# Side-chain swaps in a nanobody against a DUF2507 protein

The target was the DUF2507 domain-containing protein from Sporosarcina: MAHDSTTEPTRFGYELLRDHVIPGILGKHEEDILYWAGKDIARKFPLYSIDEIPEFFKEAGWGKLVISSTGKEETDYLLTERIISPATRESVRLESGFLAQQYQIANGCLTECYGSRNEETGEMILQVRWDETYEIDN

The starting nanobody, numbered sequentially along its chain: QVQLAESGGGLVQPGGSLRLSCSASGGISFITVMGWYRQAPGKQRELVASITFGEDSDTNYADSVKGRFTISRDNVEKRVYLEMNNLKPEDTAVYYCNAVRFSKDYWGQGTQVTVSS

Structure prediction before any mutation:
Amino acid sequence: MAHDSTTEPTRFGYELLRDHVIPGILGKHEEDILYWAGKDIARKFPLYSIDEIPEFFKEAGWGKLVISSTGKEETDYLLTERIISPATRESVRLESGFLAQQYQIANGCLTECYGSRNEETGEMILQVRWDETYEIDN
Amino acid sequence: QVQLAESGGGLVQPGGSLRLSCSASGGISFITVMGWYRQAPGKQRELVASITFGEDSDTNYADSVKGRFTISRDNVEKRVYLEMNNLKPEDTAVYYCNAVRFSKDYWGQGTQVTVSS
Repeated sequence: MAHDSTTEPTRFGYELLRDHVIPGILGKHEEDILYWAGKDIARKFPLYSIDEIPEFFKEAGWGKLVISSTGKEETDYLLTERIISPATRESVRLESGFLAQQYQIANGCLTECYGSRNEETGEMILQVRWDETYEIDN
Repeated sequence: QVQLAESGGGLVQPGGSLRLSCSASGGISFITVMGWYRQAPGKQRELVASITFGEDSDTNYADSVKGRFTISRDNVEKRVYLEMNNLKPEDTAVYYCNAVRFSKDYWGQGTQVTVSS
């Protein structure tokens, strides 16, 4: 199916959906539902190489994703350039669920992802953690 | 940039069979759909068959090819195949591989299929 790419969504349009419509619909269940929705999205957008994940974040309008550290059962990302209003303090559960599921699929191990904000810099950190002893048949 | 390589076209008699193949290369993560379109001289390009590349494999076929053509995929290698059976002269066209990544369409160069007695 051909796509018309001559018109791009606006920042306001993104904020309207992400910061107002979705939270209004999901209410108090927003965090848990978005985490699961992120995992569902990952299953619909198959990963071939982990180093292509930052391109997905850019294309999805989720921000600029850069590896900040790696370990045997962990990878931390720095997430910047997010489209958010300070008044809304938009959740990163959608992004976290996506990362968790992509890593779980790639590694075959139970994987979770946690978001936290560095209080000194204001930067968002996404911490991917997996357990090599807990294998998952995906 | 996604690049698509097609093969398998050719000349065949009515009632014959052909198998088209297409492989994707480049940045191929997050391709969600691949498929085949065809264009006969003087006509618009039309969908022949498509298949999704997510956890579930969903197929879609044009009415004119249902029961005769079968699309399949190799999810690991990001390849798609079109098995064309019981070919008819009206199937004569250039067949193009298509892939969708980030809501953008990518196209191969096309391969000619000619069904002639």

All structures and binding outcomes here were predicted by computer, not measured.

## G27P, S29R, F30Y and F53W

In the binder's CDR1, G27 grazed target E52, S29 hydrogen-bonded to E52 and the Y48 and S49 backbone, and F30 lay among target F45, P46, L47, E52, I53, F56 and F98. In CDR2, F53 brushed target P46.

This mutant was predicted to bind far more loosely than the parent sequence, the best design so far, and was dropped. It had no reliable pose. Arginine may have crowded the serine's site, or tyrosine's hydroxyl may have suited the largely nonpolar pocket poorly.

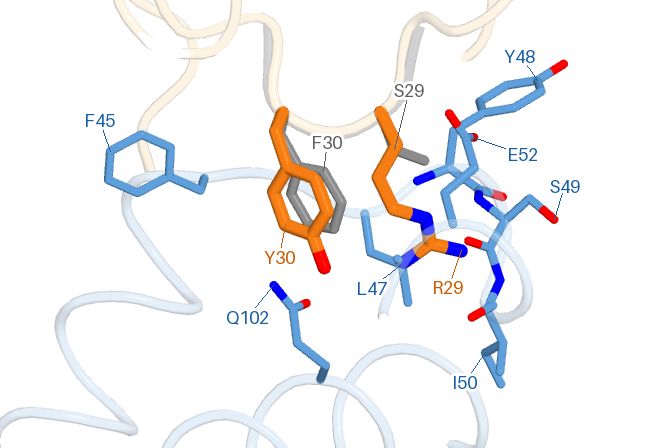
F30Y and S29R laid onto the parent's pose near target F45, L47, Y48 and E52, with old side chains gray, new ones orange and target residues blue. In every panel, a dashed line is a polar contact in that particular model; some don't hold up in repeat predictions, and the text doesn't count them.

## F30G, T32S, S57G and R101K

Beside F30, binder T32 rested on target F45. S57 in CDR2 had no lasting contact, while R101 in CDR3 formed salt bridges with target E52 and E55.

Carrying these swaps, the binder was greatly impaired in predicted binding and was discarded. No dependable pose emerged. Glycine would have emptied the F30 pocket, a plausible but unisolated cause.

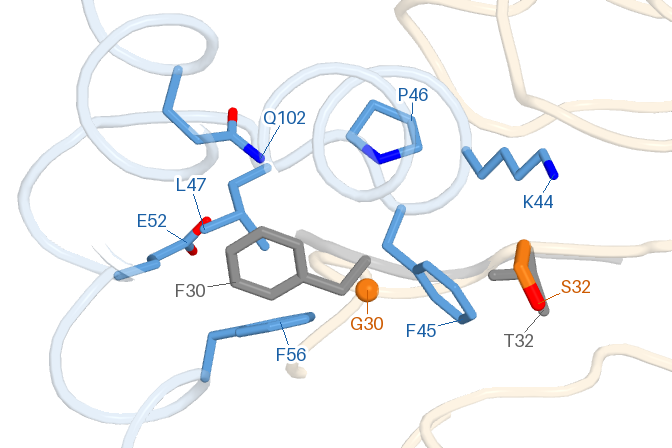
F30G and T32S near target F45, P46, L47 and F56.

## I28V, F30Y, G54S and F102D

Binder I28 lay against target Y48, F30 filled its pocket, and G54 skimmed target R43, K44 and P46. F102 in CDR3 covered target E55, F56 and E59.

With these swaps in place, the modelled target was engaged far worse than by the parent sequence, which stayed. The pose was uncertain. Besides the change at 30, aspartate at 102 may have been repelled by the target's glutamates.

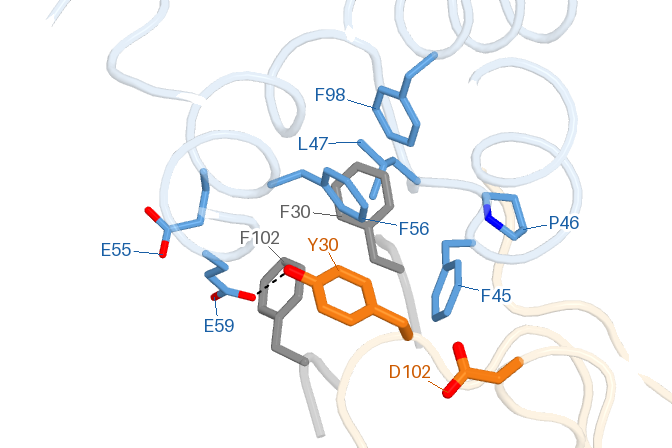
F30Y and F102D near target F45, E55, F56 and E59.

## D105I

D105, in the binder's CDR3, had no persistent target contact. The mutant was predicted to bind about as tightly as the parent sequence and was not adopted. Isoleucine found no steady partner either, which probably explained the indifference.

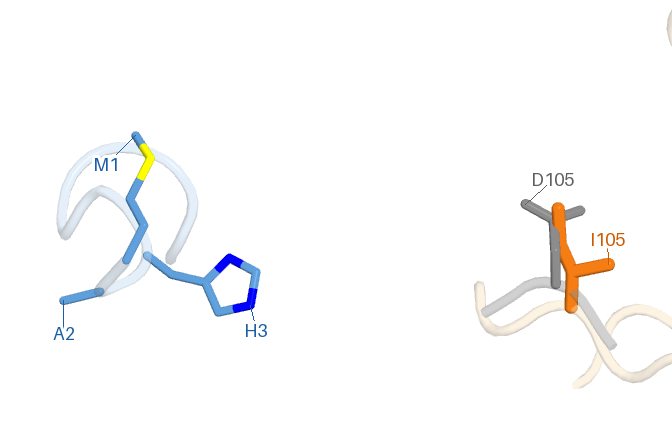
D105I near target M1, A2 and H3.

## T32N

Binder T32 leaned on target F45. Carrying asparagine there, the binder was severely impaired in computed binding, and threonine stayed. No credible pose was found. A polar amide may have replaced threonine's methyl-bearing branch poorly in this version of the loop.

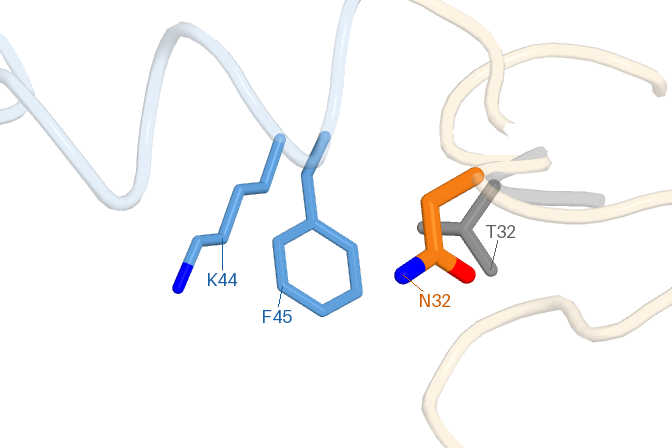
T32N beside target K44 and F45.

## G27S, S29Y, F30Y and D105E

Binder G27 and S29 bordered target E52, F30 sat against F45 and F56, and D105 had no stable partner.

With these swaps in place, the target was predicted to be engaged much worse, and the parent sequence remained. The mutant could not be placed with confidence. Like the earlier F30Y mutants it carried other changes, and a bulky tyrosine at 29 was also suspect.

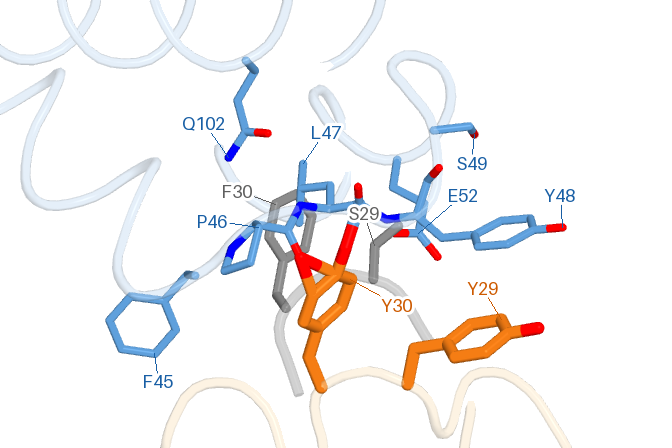
F30Y and S29Y near target F45, L47, Y48 and E52.

## I28V

Binder I28 touched target Y48, and its backbone hydrogen-bonded to E52. The mutant was expected to bind much like the parent sequence and was not kept. Valine still met Y48, apparently enough for this position, although the backbone bond and F30's contact with target I53 disappeared.

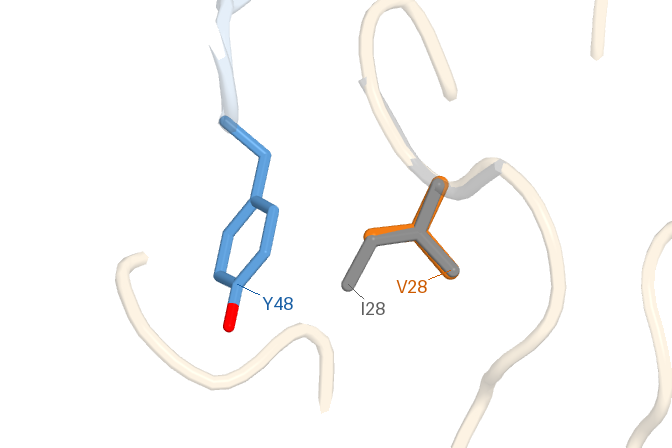
I28V beside target Y48.

## G27K, I28V, T32N and G54W

Binder G27 lightly touched target E52, I28 met Y48, T32 met F45, and G54 passed close to R43, K44 and P46.

Carrying all four swaps, the binder was improved in predicted binding and became the parent sequence. K27 formed a salt bridge with target E55, W54 lay against K44, and V28 and N32 retained Y48 and F45. Binder S29 lost several hydrogen bonds.

The new charge pair and added surface may have outweighed that loss, though neither was tested alone. The contacts did not explain why T32N, so damaging alone, was tolerated here.

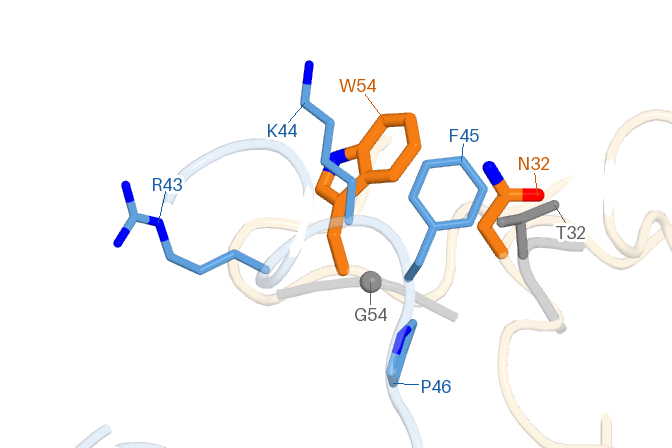
T32N and G54W near target R43, K44, F45 and P46.

## F30I and E55Y

Binder F30 now contacted target F45, L47, E52 and F56, with a backbone hydrogen bond to P46. The binder's own E55, in CDR2, only grazed target R43 and N138.

With this pair in place, the modelled target was engaged far worse, and the mutant was dropped. Its pose was unresolved. Isoleucine, though nonpolar, may have been a poor substitute for a flat ring, but E55Y could also have contributed.

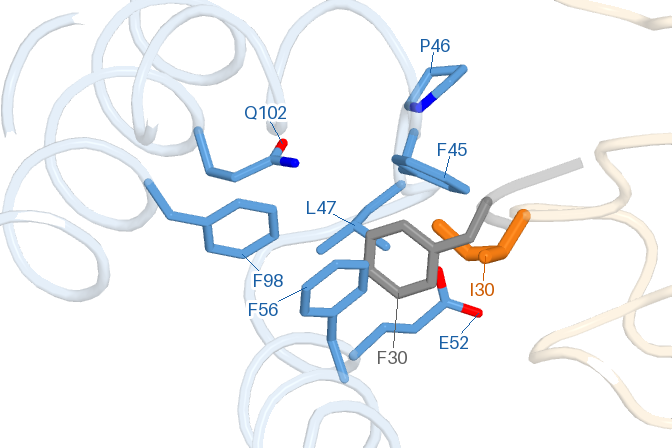
F30I near target F45, P46, L47 and F56.

## F53M

Binder F53 made only glancing contact with target P46. The mutant was predicted to bind more loosely than the parent sequence and was set aside. Methionine held no steady contact, although binder S29 regained its bond to the Y48 backbone and F30 settled against P46. A flexible chain perhaps reached the target's proline less well than a ring in this setting.

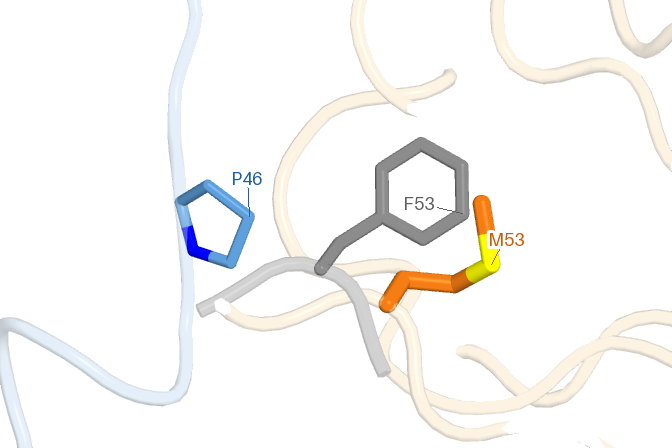
F53M beside target P46.

## F30N, E55I, R101L and F102Q

Binder F30 occupied its pocket and binder E55 lay near target R43. R101 paired with target E55, and F102 covered target E55, F56 and E59.

Carrying these swaps, the binder was heavily impaired in computed binding and went no further. It lacked a trustworthy pose. Losing two aromatic rings and a salt bridge together probably removed too much.

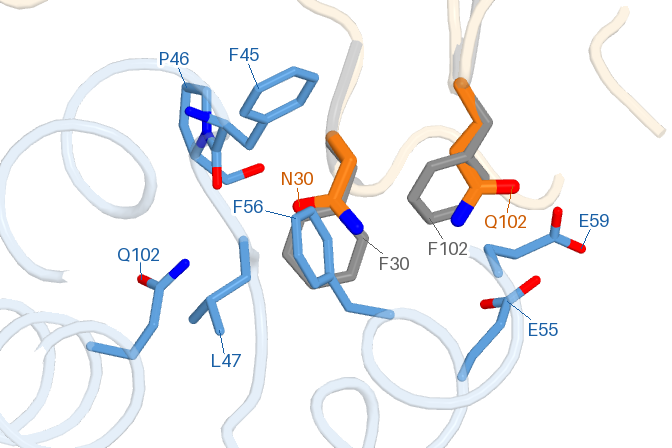
F30N and F102Q laid onto the parent's pose near target F45, L47, F56 and E59.

## F53M and W54G

Binder F53 brushed target P46, and W54 rested on K44. With both swaps in place, the target was predicted to be engaged about as well as by the parent sequence, which was retained.

M53 and G54 made only light contacts. However, S29 recovered its bonds to the target's Y48 and S49 backbone, and binder E55 made a backbone bond to R43. Since F53M alone had been harmful, glycine seemed to compensate, perhaps by letting the loops reseat.

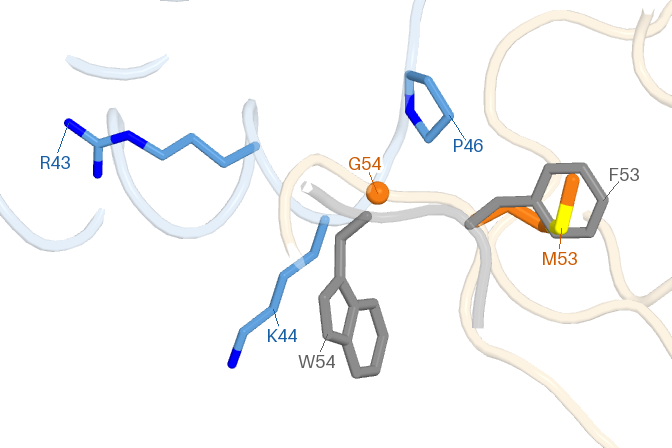
W54G and F53M near target R43, K44 and P46.

## W54G and R101K

Binder W54 lay on target K44, and R101 formed a salt bridge with target E55. This mutant was predicted to bind more tightly and became the parent sequence.

K101 bridged both target E52 and E55, while K27 gave up its salt bridge. G54 skimmed R43 and P46, and S29 regained hydrogen bonds to Y48, S49 and E52. Lysine's fit between the carboxylates and the removal of tryptophan's bulk may both have helped, but neither swap was isolated.

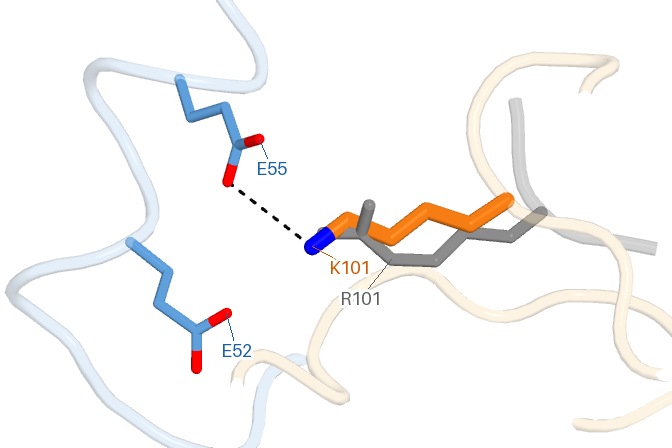
R101K beside target E52 and E55.

## F102L

Binder F102 lay across target E55, F56 and E59. Carrying leucine instead, the binder was essentially unchanged in modelled binding, and phenylalanine stayed. Leucine touched the same residues, suggesting that this site needed nonpolar bulk more than an aromatic ring.

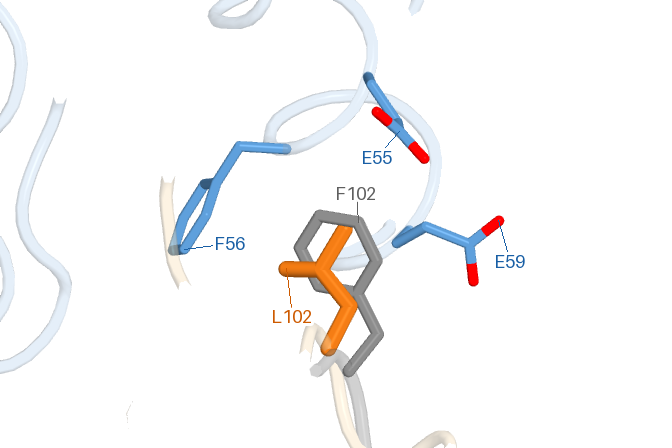
F102L against target E55, F56 and E59.

## F53W

Binder F53 sat at the edge of target K44, P46 and Y48. With tryptophan in place, the target was predicted to be engaged better, and this mutant became the parent sequence.

W53 packed against P46 and hydrogen-bonded to Y48. The indole probably helped by offering a broader face and an NH donor that phenylalanine lacked. Its earlier appearance, alongside three CDR1 swaps, had revealed nothing of this.

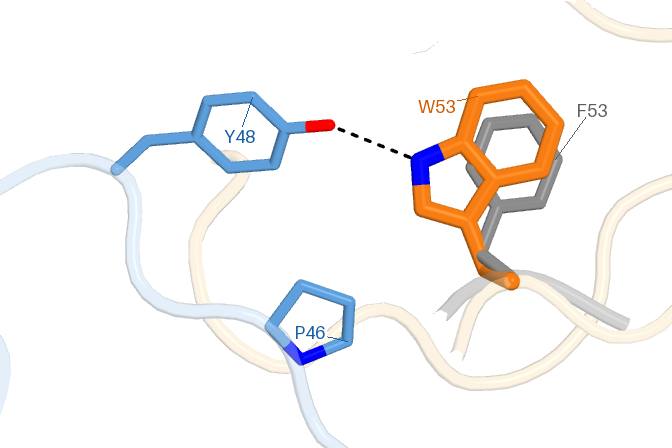
F53W beside target P46 and Y48.

## S29K, N32E, W53V and F102R

Binder S29 hydrogen-bonded to target Y48, S49 and E52, N32 touched F45, W53 held P46 and Y48, and F102 covered F56 and nearby glutamates.

The mutant was predicted to bind far more loosely and was discarded. No firm pose emerged. Charged side chains may have fitted these close contacts badly, even near acidic residues, and valine could not supply the indole's hydrogen bond.

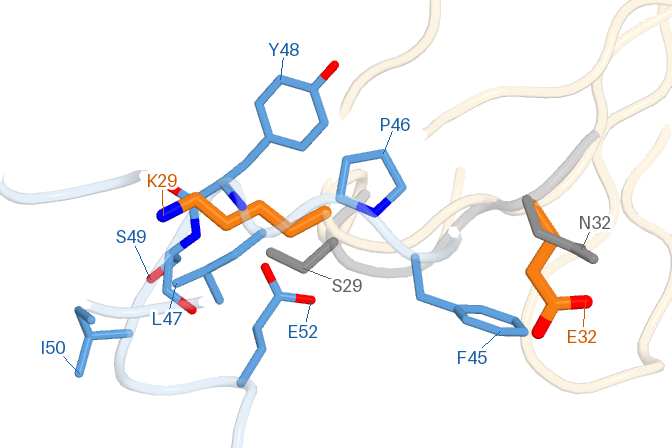
S29K and N32E laid onto the parent's pose near target F45, Y48, S49 and E52.

## V28N, S29K, W53D and F102G

Binder V28 and W53 both met target Y48, S29 bonded to the same loop, and F102 lay on target F56.

Carrying these swaps, the binder was greatly impaired in predicted binding, and the parent sequence stood. The pose was again unreliable. Lost nonpolar surface and the missing serine hydroxyl were plausible, inseparable causes.

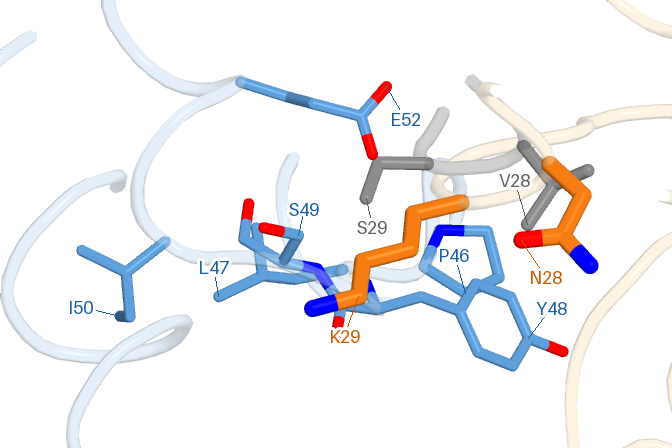
S29K and V28N laid onto the parent's pose near target L47, Y48, S49 and E52.

## The final design and what the target favored

The best design carried G27K, I28V, T32N, F53W and R101K. It was predicted to bind far better than the starting nanobody, with a confidently modelled interface.

Its sequence was: QVQLAESGGGLVQPGGSLRLSCSASGKVSFINVMGWYRQAPGKQRELVASITWGEDSDTNYADSVKGRFTISRDNVEKRVYLEMNNLKPEDTAVYYCNAVKFSKDYWGQGTQVTVSS

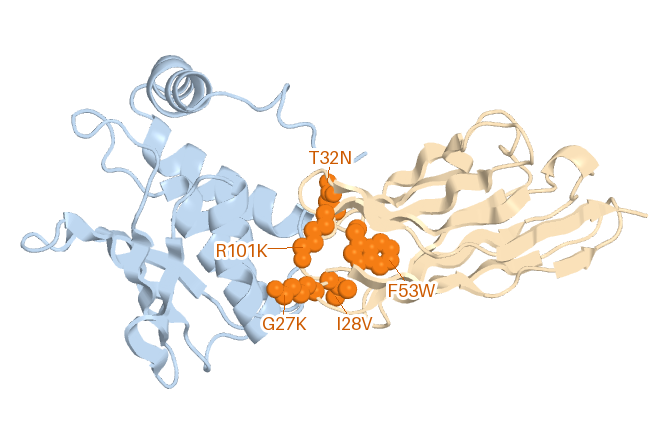
The whole final complex, with the target pale blue, the binder pale orange and side chains that differ from the start as orange spheres.

The predictions favored phenylalanine at binder position 30, among target F45, L47, F56 and F98, and a small hydrogen-bonding serine at 29 against the Y48–S49 backbone and E52. Every mutant altering either fared far worse, though always with other swaps present.

Around that core, they favored tryptophan at 53 for target P46 and Y48, and a positive side chain at 101 for target E52 and E55. Phenylalanine or leucine served at 102, and valine or isoleucine at 28. Binder E55 paired with target R43 in the final model, while glycine sufficed at 54.

The patterns to avoid were bulk at 29, loss of the phenyl side chain at 30, and polar residues or glycine at 102. Asparagine at 32 was tolerated only alongside other swaps, including K27, and was not a safe change alone.